The target is an immunity MXAN-0049 domain-containing protein from Pseudomonadota. Its binding site combines an exposed strand edge, patches of aromatic and aliphatic side chains, and several acidic residues.

Target sequence: MPLTVYKFEVIEGQEWIFPADDDDYETFSAMDGRVIQDWIAPVMKLDAADRTYSDFPWLGEHAPILKRPAVDALAPVLVEHGQLLPIKGEEVWLFNTTTVLDALDHEQSRIVYFDNGDILDIERHIFRREKIGAAQLFKLPMRASAIYVTDSFVEQVSSAGLRGVSFIRVWTSAEK

Starting minibinder, 79 residues: MNPNKIRATEEKLQPVVDLVVAEARKRGLSTMSEIIQLIYSNPEAKEALKKAIGREREERRPTFWAAAYIARRALEEMR

Predicted complex (target, then binder):
């Protein structure tokens, strides 16, 4: 049975949520999959003007923010793969993915990186299926990795009728 | 030499930063949130960033990490 990996993606024109303090962007950029013990909830503000409703109001793919309907529907799978962290200012939670898998084939994948060697983006993904196993959701071992999900997670989101996220297919194990 | 390894050098990214600085100054923007929103909402900025990182054929928005990096660079130049 083929395995398909998807990238968690926000939808154009949806509600956005932003930290009230610019310094909090570094907190989000530093998320690399380690468990956060002493979380200090940032204050965030929702921008809903002329935007479509989202259960996942966030700009970035690496640390989704969830409204209560999304938390209620997904908490069991999310807490199995990471942490739901409270936010101040809005009734939302930030998901810190702590399931980190060295699942990318670095030789066959097309990778964009900074001069210092940090990965900026992955243009074409090739994964190693044995490294993924039965995980429903995971990050790569890099700073600000996107969240990758498998069919089981996608089905849970769809079954719950959640809005504001699309899943972009980035690889399937049937491809060569 | 490896076609699967693309470098987003400071030189390649500088034109994107310059474009964002110019637009941010024109609009009076001064925060990370405002500039990240500019990058995602301005077609010229989105295309410039996608081109610089080798994603010119991709229809989706730039990654958050890329946008945040450019925004930080722009703010540093604007001070």
């Amino acid at each position: 049975m083929p395995l398909t990996v998807y990238k968690f993606e926000v939808i154009e024109g949806q509600e956005w949520i932003f930290p009230a303090d610019d310094d909090d962007y570094e907190t989000f950029s530093a998320m690399d999959g380690r468990v956060i013990q002493d979380w200090i909830a940032p204050v965030m503000k929702l921008d809903a003007a002329d935007r479509t409703y989202s259960d996942f109001p966030w700009l970035g793919e690496h640390a989704p923010i969830l409204k209560r309907p999304a938390v209620d529907a997904l908490a069991p799978v999310l807490v199995e793969h990471g942490q739901l962290l409270p936010i101040k200012g809005e009734e939302v939670w930030l998901f810190n993915t702590t399931t980190v898998l060295d699942a990318l084939d670095h030789e066959q994948s097309r990778i964009v990186y900074f001069d210092n060697g940090d990965i900026l983006d992955i243009e074409r993904h090739i994964f190693r299926r044995e490294k993924i196993g039965a995980a429903q959701l995971f990050k790569l071992p890099m700073r600000a990795s996107a969240i990758y999900v498998t069919d089981s997670f996608v089905e849970q989101v769809s079954s719950a009728g959640l809005r504001g996220v699309s899943f972009i297919r980035v690889w399937t194990s049937a491809e060569k | 030499m490896n076609p699967n390894k693309i470098r987003a050098t400071e030189e390649k990214l500088q034109p994107v930063v310059d474009l964002v600085v110019a637009e941010a100054r024109k609009r009076g923007l001064s925060t990370m949130s405002e500039i990240i929103q500019l990058i995602y909402s301005n077609p010229e900025a989105k295309e410039a960033l996608k081109k610089a990182i080798g994603r010119e054929r991709e229809e989706r928005r730039p990654t958050f990490w890329a946008a945040a990096y450019i925004a930080r660079r722009a703010l540093e130049e604007m001070r």

In the starting model, a short binder strand paired with the backbone of target Ile111 and Tyr113. Binder helix 2 lay against target Trp16, Phe18 and Tyr25, while helices 1 and 4 met target Phe114. All structures and binding effects here are computed estimates that experiments would have to confirm.

The first mutant, I53F, was predicted to be neutral for binding. In helix 3, binder Ile53 rested against target Val112 and Leu120. Phenylalanine kept both and reached Asp121, but binder Ala66 lost its contact with Leu120, suggesting that the ring mostly redistributed the packing. The starting design remained the current lead.

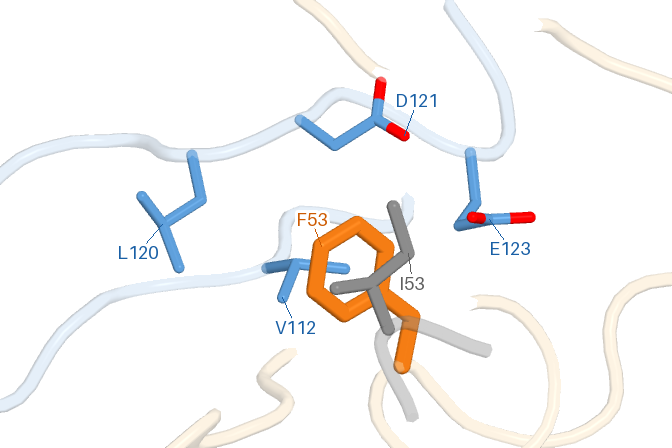
I53F with target Val112, Leu120, Asp121 and Glu123, showing the old side chain in gray, the new one in orange and target residues in blue. Dashes in these pictures mark polar contacts in a single prediction; some don't hold up in repeat predictions, and the text doesn't count them.

In the L13H and Y40Q double mutant, predicted recognition of the target was far poorer. Binder Leu13 in helix 1 had touched target Phe114, and Tyr40 in helix 2 had lain against target Trp16. The mutant could not be placed reliably on the target. More polar side chains plausibly suited these hydrophobic surfaces badly, although the two effects could not be separated.

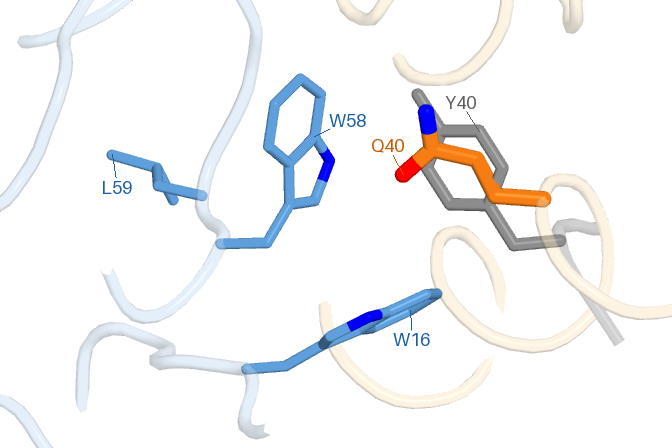
Y40Q with target Trp16, Trp58 and Leu59.

Under L75M, the modelled interface became neither stronger nor weaker. Leucine and methionine at this helix 4 position both only grazed target Asp22, so there was probably little to gain or lose.

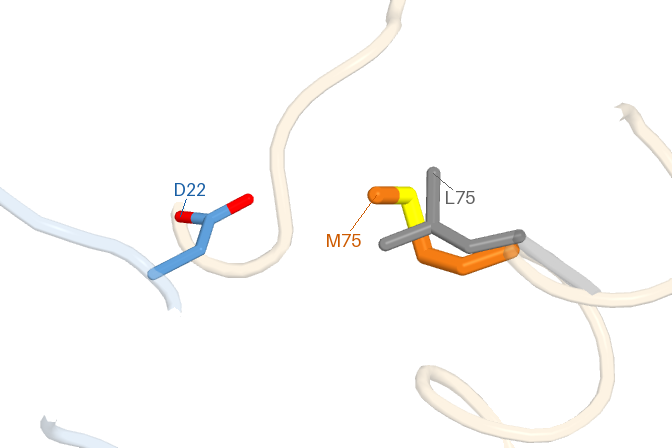
L75M beside target Asp22.

The computed verdict on T9N was destabilizing for binding. Binder Thr9, in the loop after the strand, sat against target Asp115. Asparagine hardly reached that residue, and the backbone hydrogen bond from binder Glu10 to Asp115 disappeared. The branched threonine may have held the loop in a shape that allowed this bond.

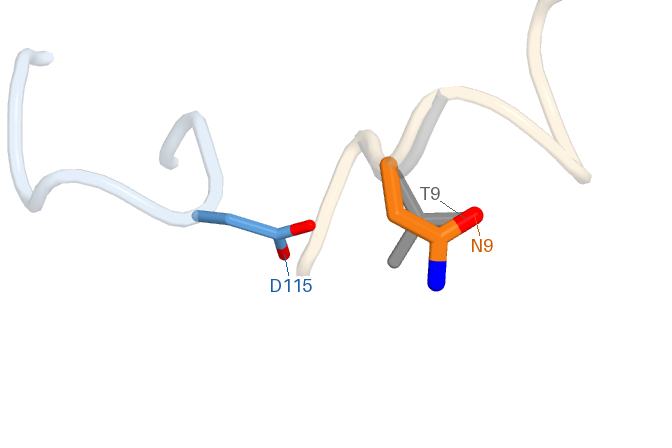
T9N beside target Asp115.

With K12Q and Y69F together, predicted recognition was intact. Binder position 12 in helix 1 had no lasting target contact as either residue. In helix 4, Phe69 met target Phe114 as tyrosine had, which suggested that the hydroxyl was dispensable. Neither change was carried forward.

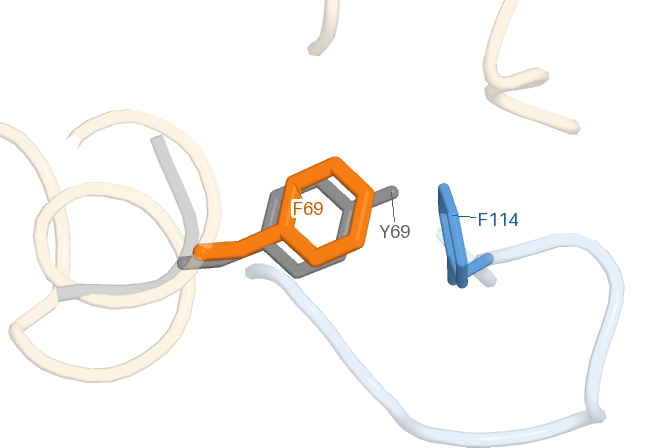
Y69F beside target Phe114.

R72Y left the modelled interface about as strong as before. Binder Arg72 in helix 4 had formed a salt bridge with target Glu26, whereas tyrosine merely brushed Tyr25, Glu26 and Ser29. The bridge apparently contributed little, as is common when water competes for the charges.

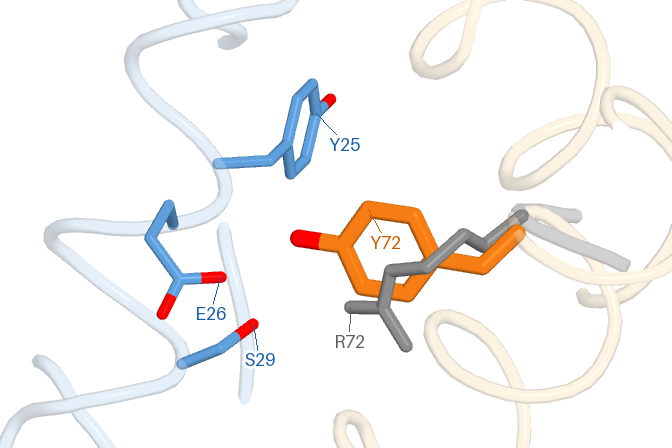
R72Y with target Tyr25, Glu26 and Ser29.

R55S was predicted to stabilize binding, and this mutant became the current lead. In the loop after helix 3, binder Arg55 had scarcely touched target Glu123, but serine hydrogen-bonded to it. The backbone of binder Arg57 also bonded to Glu123, while binder Glu56 and Arg60 formed salt bridges with target Arg110 and Asp121, respectively. A small polar residue seemed to let the whole loop settle against the target, even though arginine had offered the complementary charge.

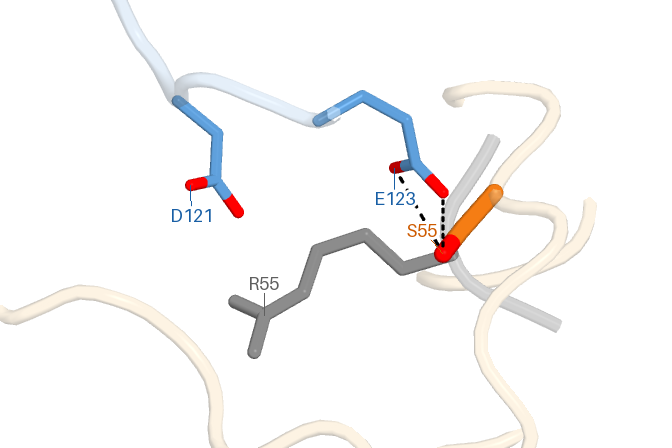
R55S with target Asp121 and Glu123.

In the W65A mutant, predicted recognition was better, and the change joined R55S in the current lead. Binder Trp65 in helix 4 had contacted target Phe114, Asp118, Leu120 and Ala144. Alanine retained only Phe114, while binder Tyr40 gained contact with target Phe18. The local contacts did not explain the improvement, though the bulky indole may have hindered the fit of the surrounding helices.

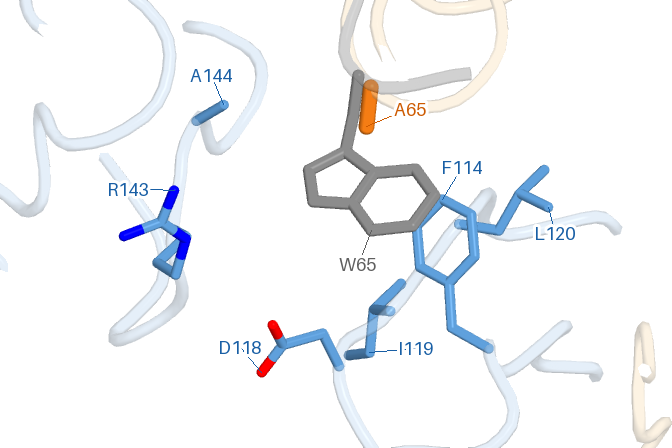
W65A with target Phe114, Asp118, Ile119, Leu120, Arg143 and Ala144.

Under E56Y, the computed interface was neither stronger nor weaker, and the current lead stood. Binder Glu56 had bonded through its backbone to target Glu123, whereas tyrosine only skimmed Asp121 and Glu123. In the same loop, binder Arg60 gained a hydrogen bond to the target backbone and Arg57 lost one, so the rearrangements may have offset each other.

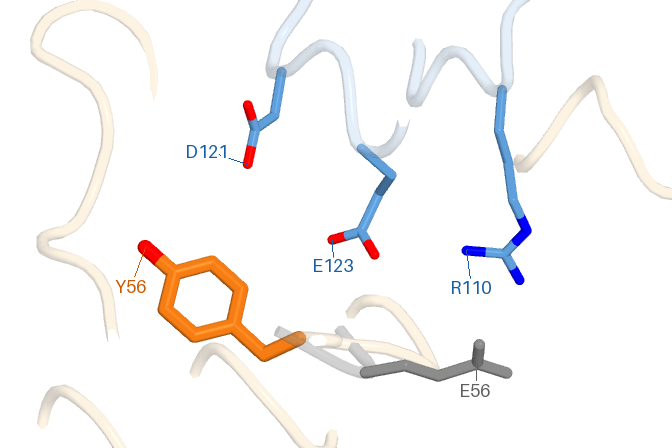
E56Y with target Arg110, Asp121 and Glu123.

The pair E56I and A66E was predicted to be strongly destabilizing. Binder Glu56 had supplied its backbone bond to target Glu123, and Ala66 in helix 4 had nestled against target Leu120. No dependable bound arrangement emerged for the mutant. A carboxylate pressed against leucine and near target Asp121 could have been costly, but the isoleucine might also have disturbed the loop.

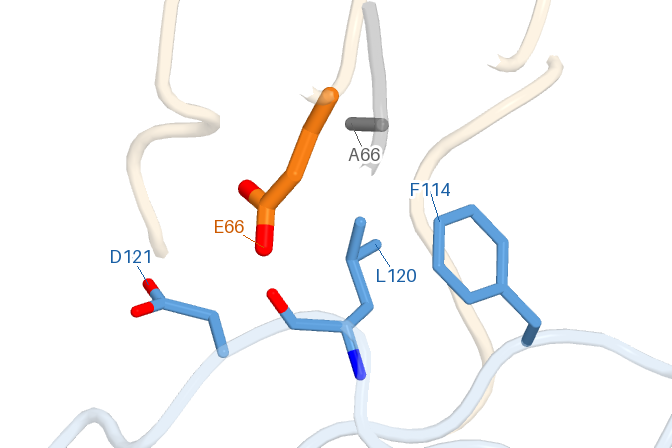
A66E with target Phe114, Leu120 and Asp121.

In the Q37K mutant, recognition was predicted to remain intact. Lysine in helix 2 preserved the contacts of binder Gln37 with target Trp16 and Phe18 and added a salt bridge to Asp47. The cost of desolvating and ordering the lysine may have cancelled that attraction, and glutamine was retained.

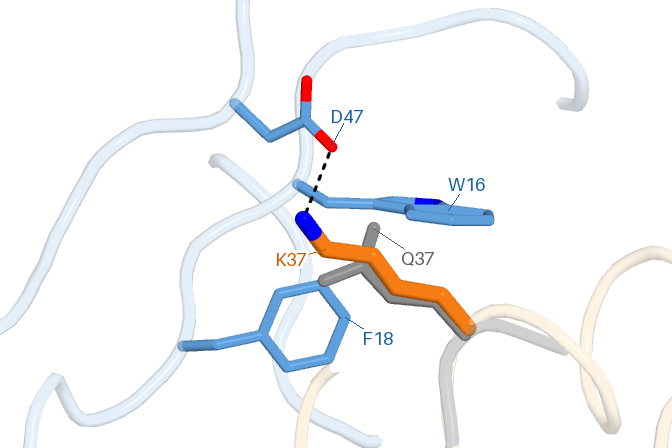
Q37K with target Trp16, Phe18 and Asp47.

M32I made no clear difference to the modelled strength of the interface and was not kept. Like methionine, isoleucine in helix 2 lay against target Asp22 and Tyr25 and bonded to Asp22 through its backbone. Binder Ser33 and Tyr40 lost some contacts, apparently at little cost.

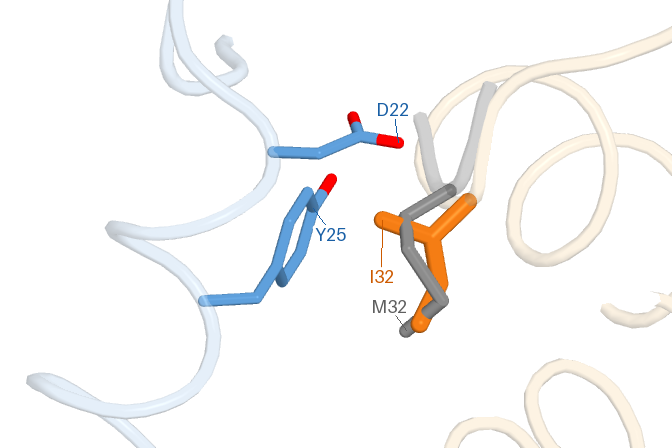
M32I with target Asp22 and Tyr25.

For S41Q with R60F, the computed verdict was stabilizing, and both changes entered the current lead. In helix 2, the longer Gln41 lay against target Trp16, which serine had hardly reached. Binder Arg60, in the loop, had no persistent contact in the preceding lead, and phenylalanine only grazed target Asp121. Binder Tyr40 also gained a hydrogen bond to target Glu61 while losing contacts with Phe18 and Leu59. Better coverage of Trp16 was a plausible reason, but neither change was tested alone.

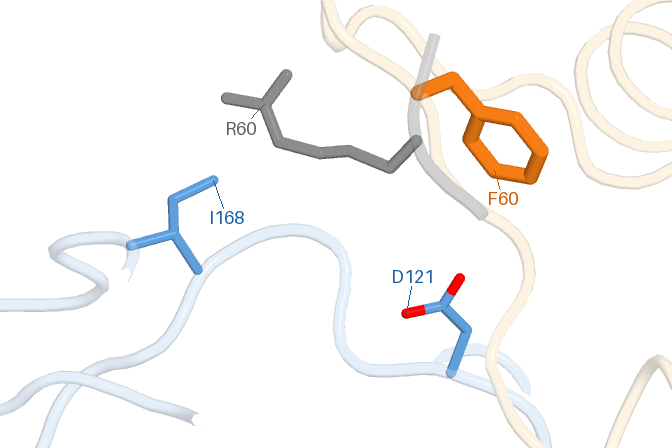
R60F with target Asp121 and Ile168.

In the A8I and T63G mutant, predicted recognition was much poorer. Just after the binder strand, Ile8 kept the backbone bond to target Tyr113, added another to Asp115, and touched Val112 and Leu120. However, binder Leu13 lost Leu120, and Glu10 lost its bond to Asp115. In the loop before helix 4, glycine gave up the hydrogen bond from Thr63 to the target Leu120 backbone, along with its packing against Asp121. Crowding at position 8, a looser loop, or both could have been responsible.

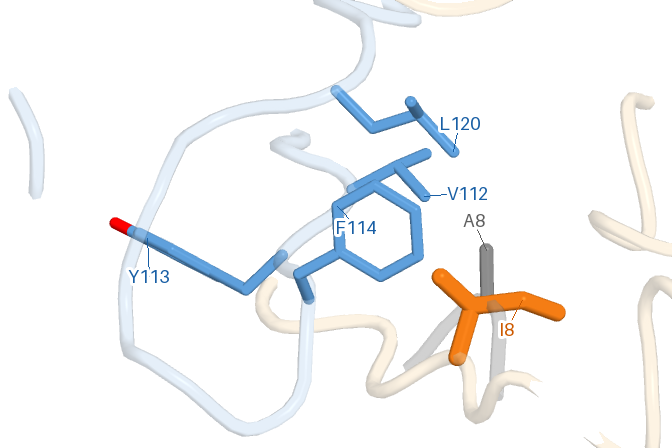
A8I with target Val112, Tyr113, Phe114 and Leu120.

Under L13F and I53V, the modelled interface became weaker. Binder Phe13 touched target Phe114 and Leu120 just as leucine had, while position 53 exchanged target Val112 for Leu120. These similar contacts offered no clear explanation, although side-chain shape may have mattered on this shared hydrophobic patch.

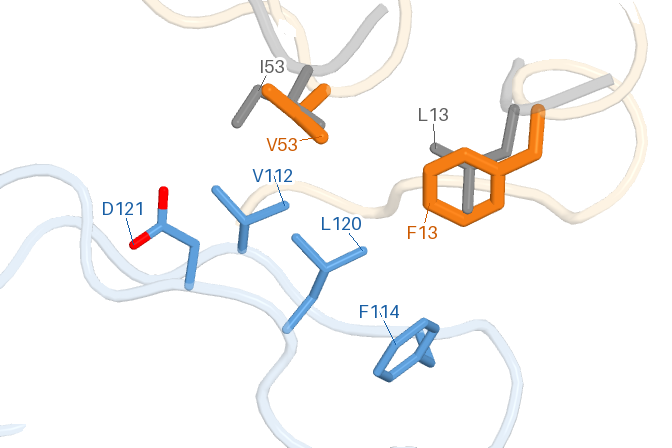
L13F and I53V with target Val112, Phe114, Leu120 and Asp121.

T63G combined with A66F was predicted to destabilize binding. Binder Gly63 replaced the threonine contacts with a backbone bond to target Asp121. Binder Phe66 touched Asp121 as well as Leu120 and bonded to the Leu120 backbone, but binder Leu13, Tyr40 and Ala65 lost contacts with target Leu120, Glu61 and Phe114, respectively. Both mutants containing T63G fared worse, which hinted at a role for threonine, yet each also enlarged an alanine near Leu120.

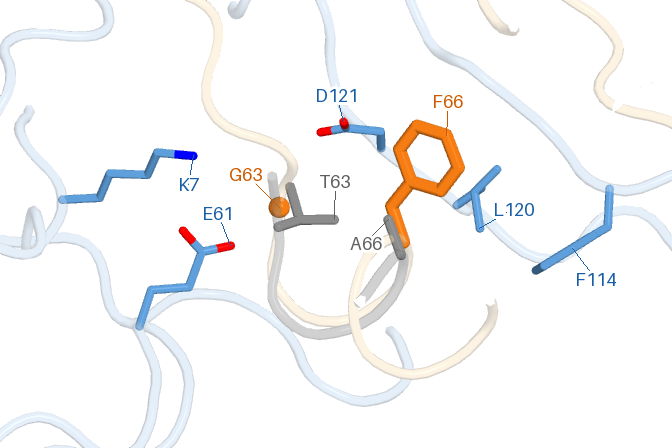
T63G and A66F with target Lys7, Glu61, Phe114, Leu120 and Asp121.

The best design overall carried S41Q, R55S, R60F and W65A. Its predicted binding was far better than that of the starting design, and its interface was modelled with confidence.

Final sequence: MNPNKIRATEEKLQPVVDLVVAEARKRGLSTMSEIIQLIYQNPEAKEALKKAIGSEREEFRPTFAAAAYIARRALEEMR

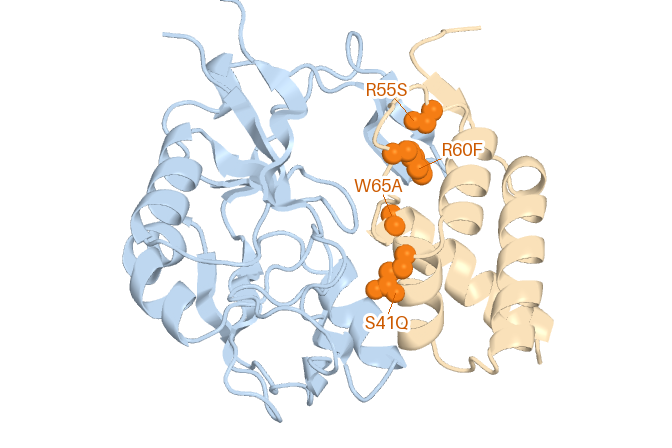
The final complex, with the target in pale blue, the binder in pale orange and side chains that differ from the start as orange spheres.

Taken together, the predictions favored a binder whose residues 4, 6 and 8 paired with the backbone of target Ile111 and Tyr113, followed by Thr9 beside target Asp115. The target patch of Val112, Phe114 and Leu120 suited aliphatic Leu13 and Ile53, small alanines at 65 and 66, and an aromatic ring at 69. Along helix 2, binder Met32, Ser33 and Ile36 covered target Tyr25, while Gln37, Tyr40 and Gln41 covered target Trp16. Near target Asp121 and Glu123, the models favored a small hydrogen-bonding residue at binder position 55 and probably threonine at 63.

The predictions argued against asparagine at binder position 9, arginine at 55 and tryptophan at 65. With less certainty, because the changes came in pairs, they also disfavored polar replacements at 13 and 40, bulk at 8, bulk or negative charge at 66, glycine at 63, and phenylalanine at 13 with valine at 53. Salt bridges from positions 37 and 72 made little predicted difference, and a side chain that touched more of the target was often no better than a smaller one.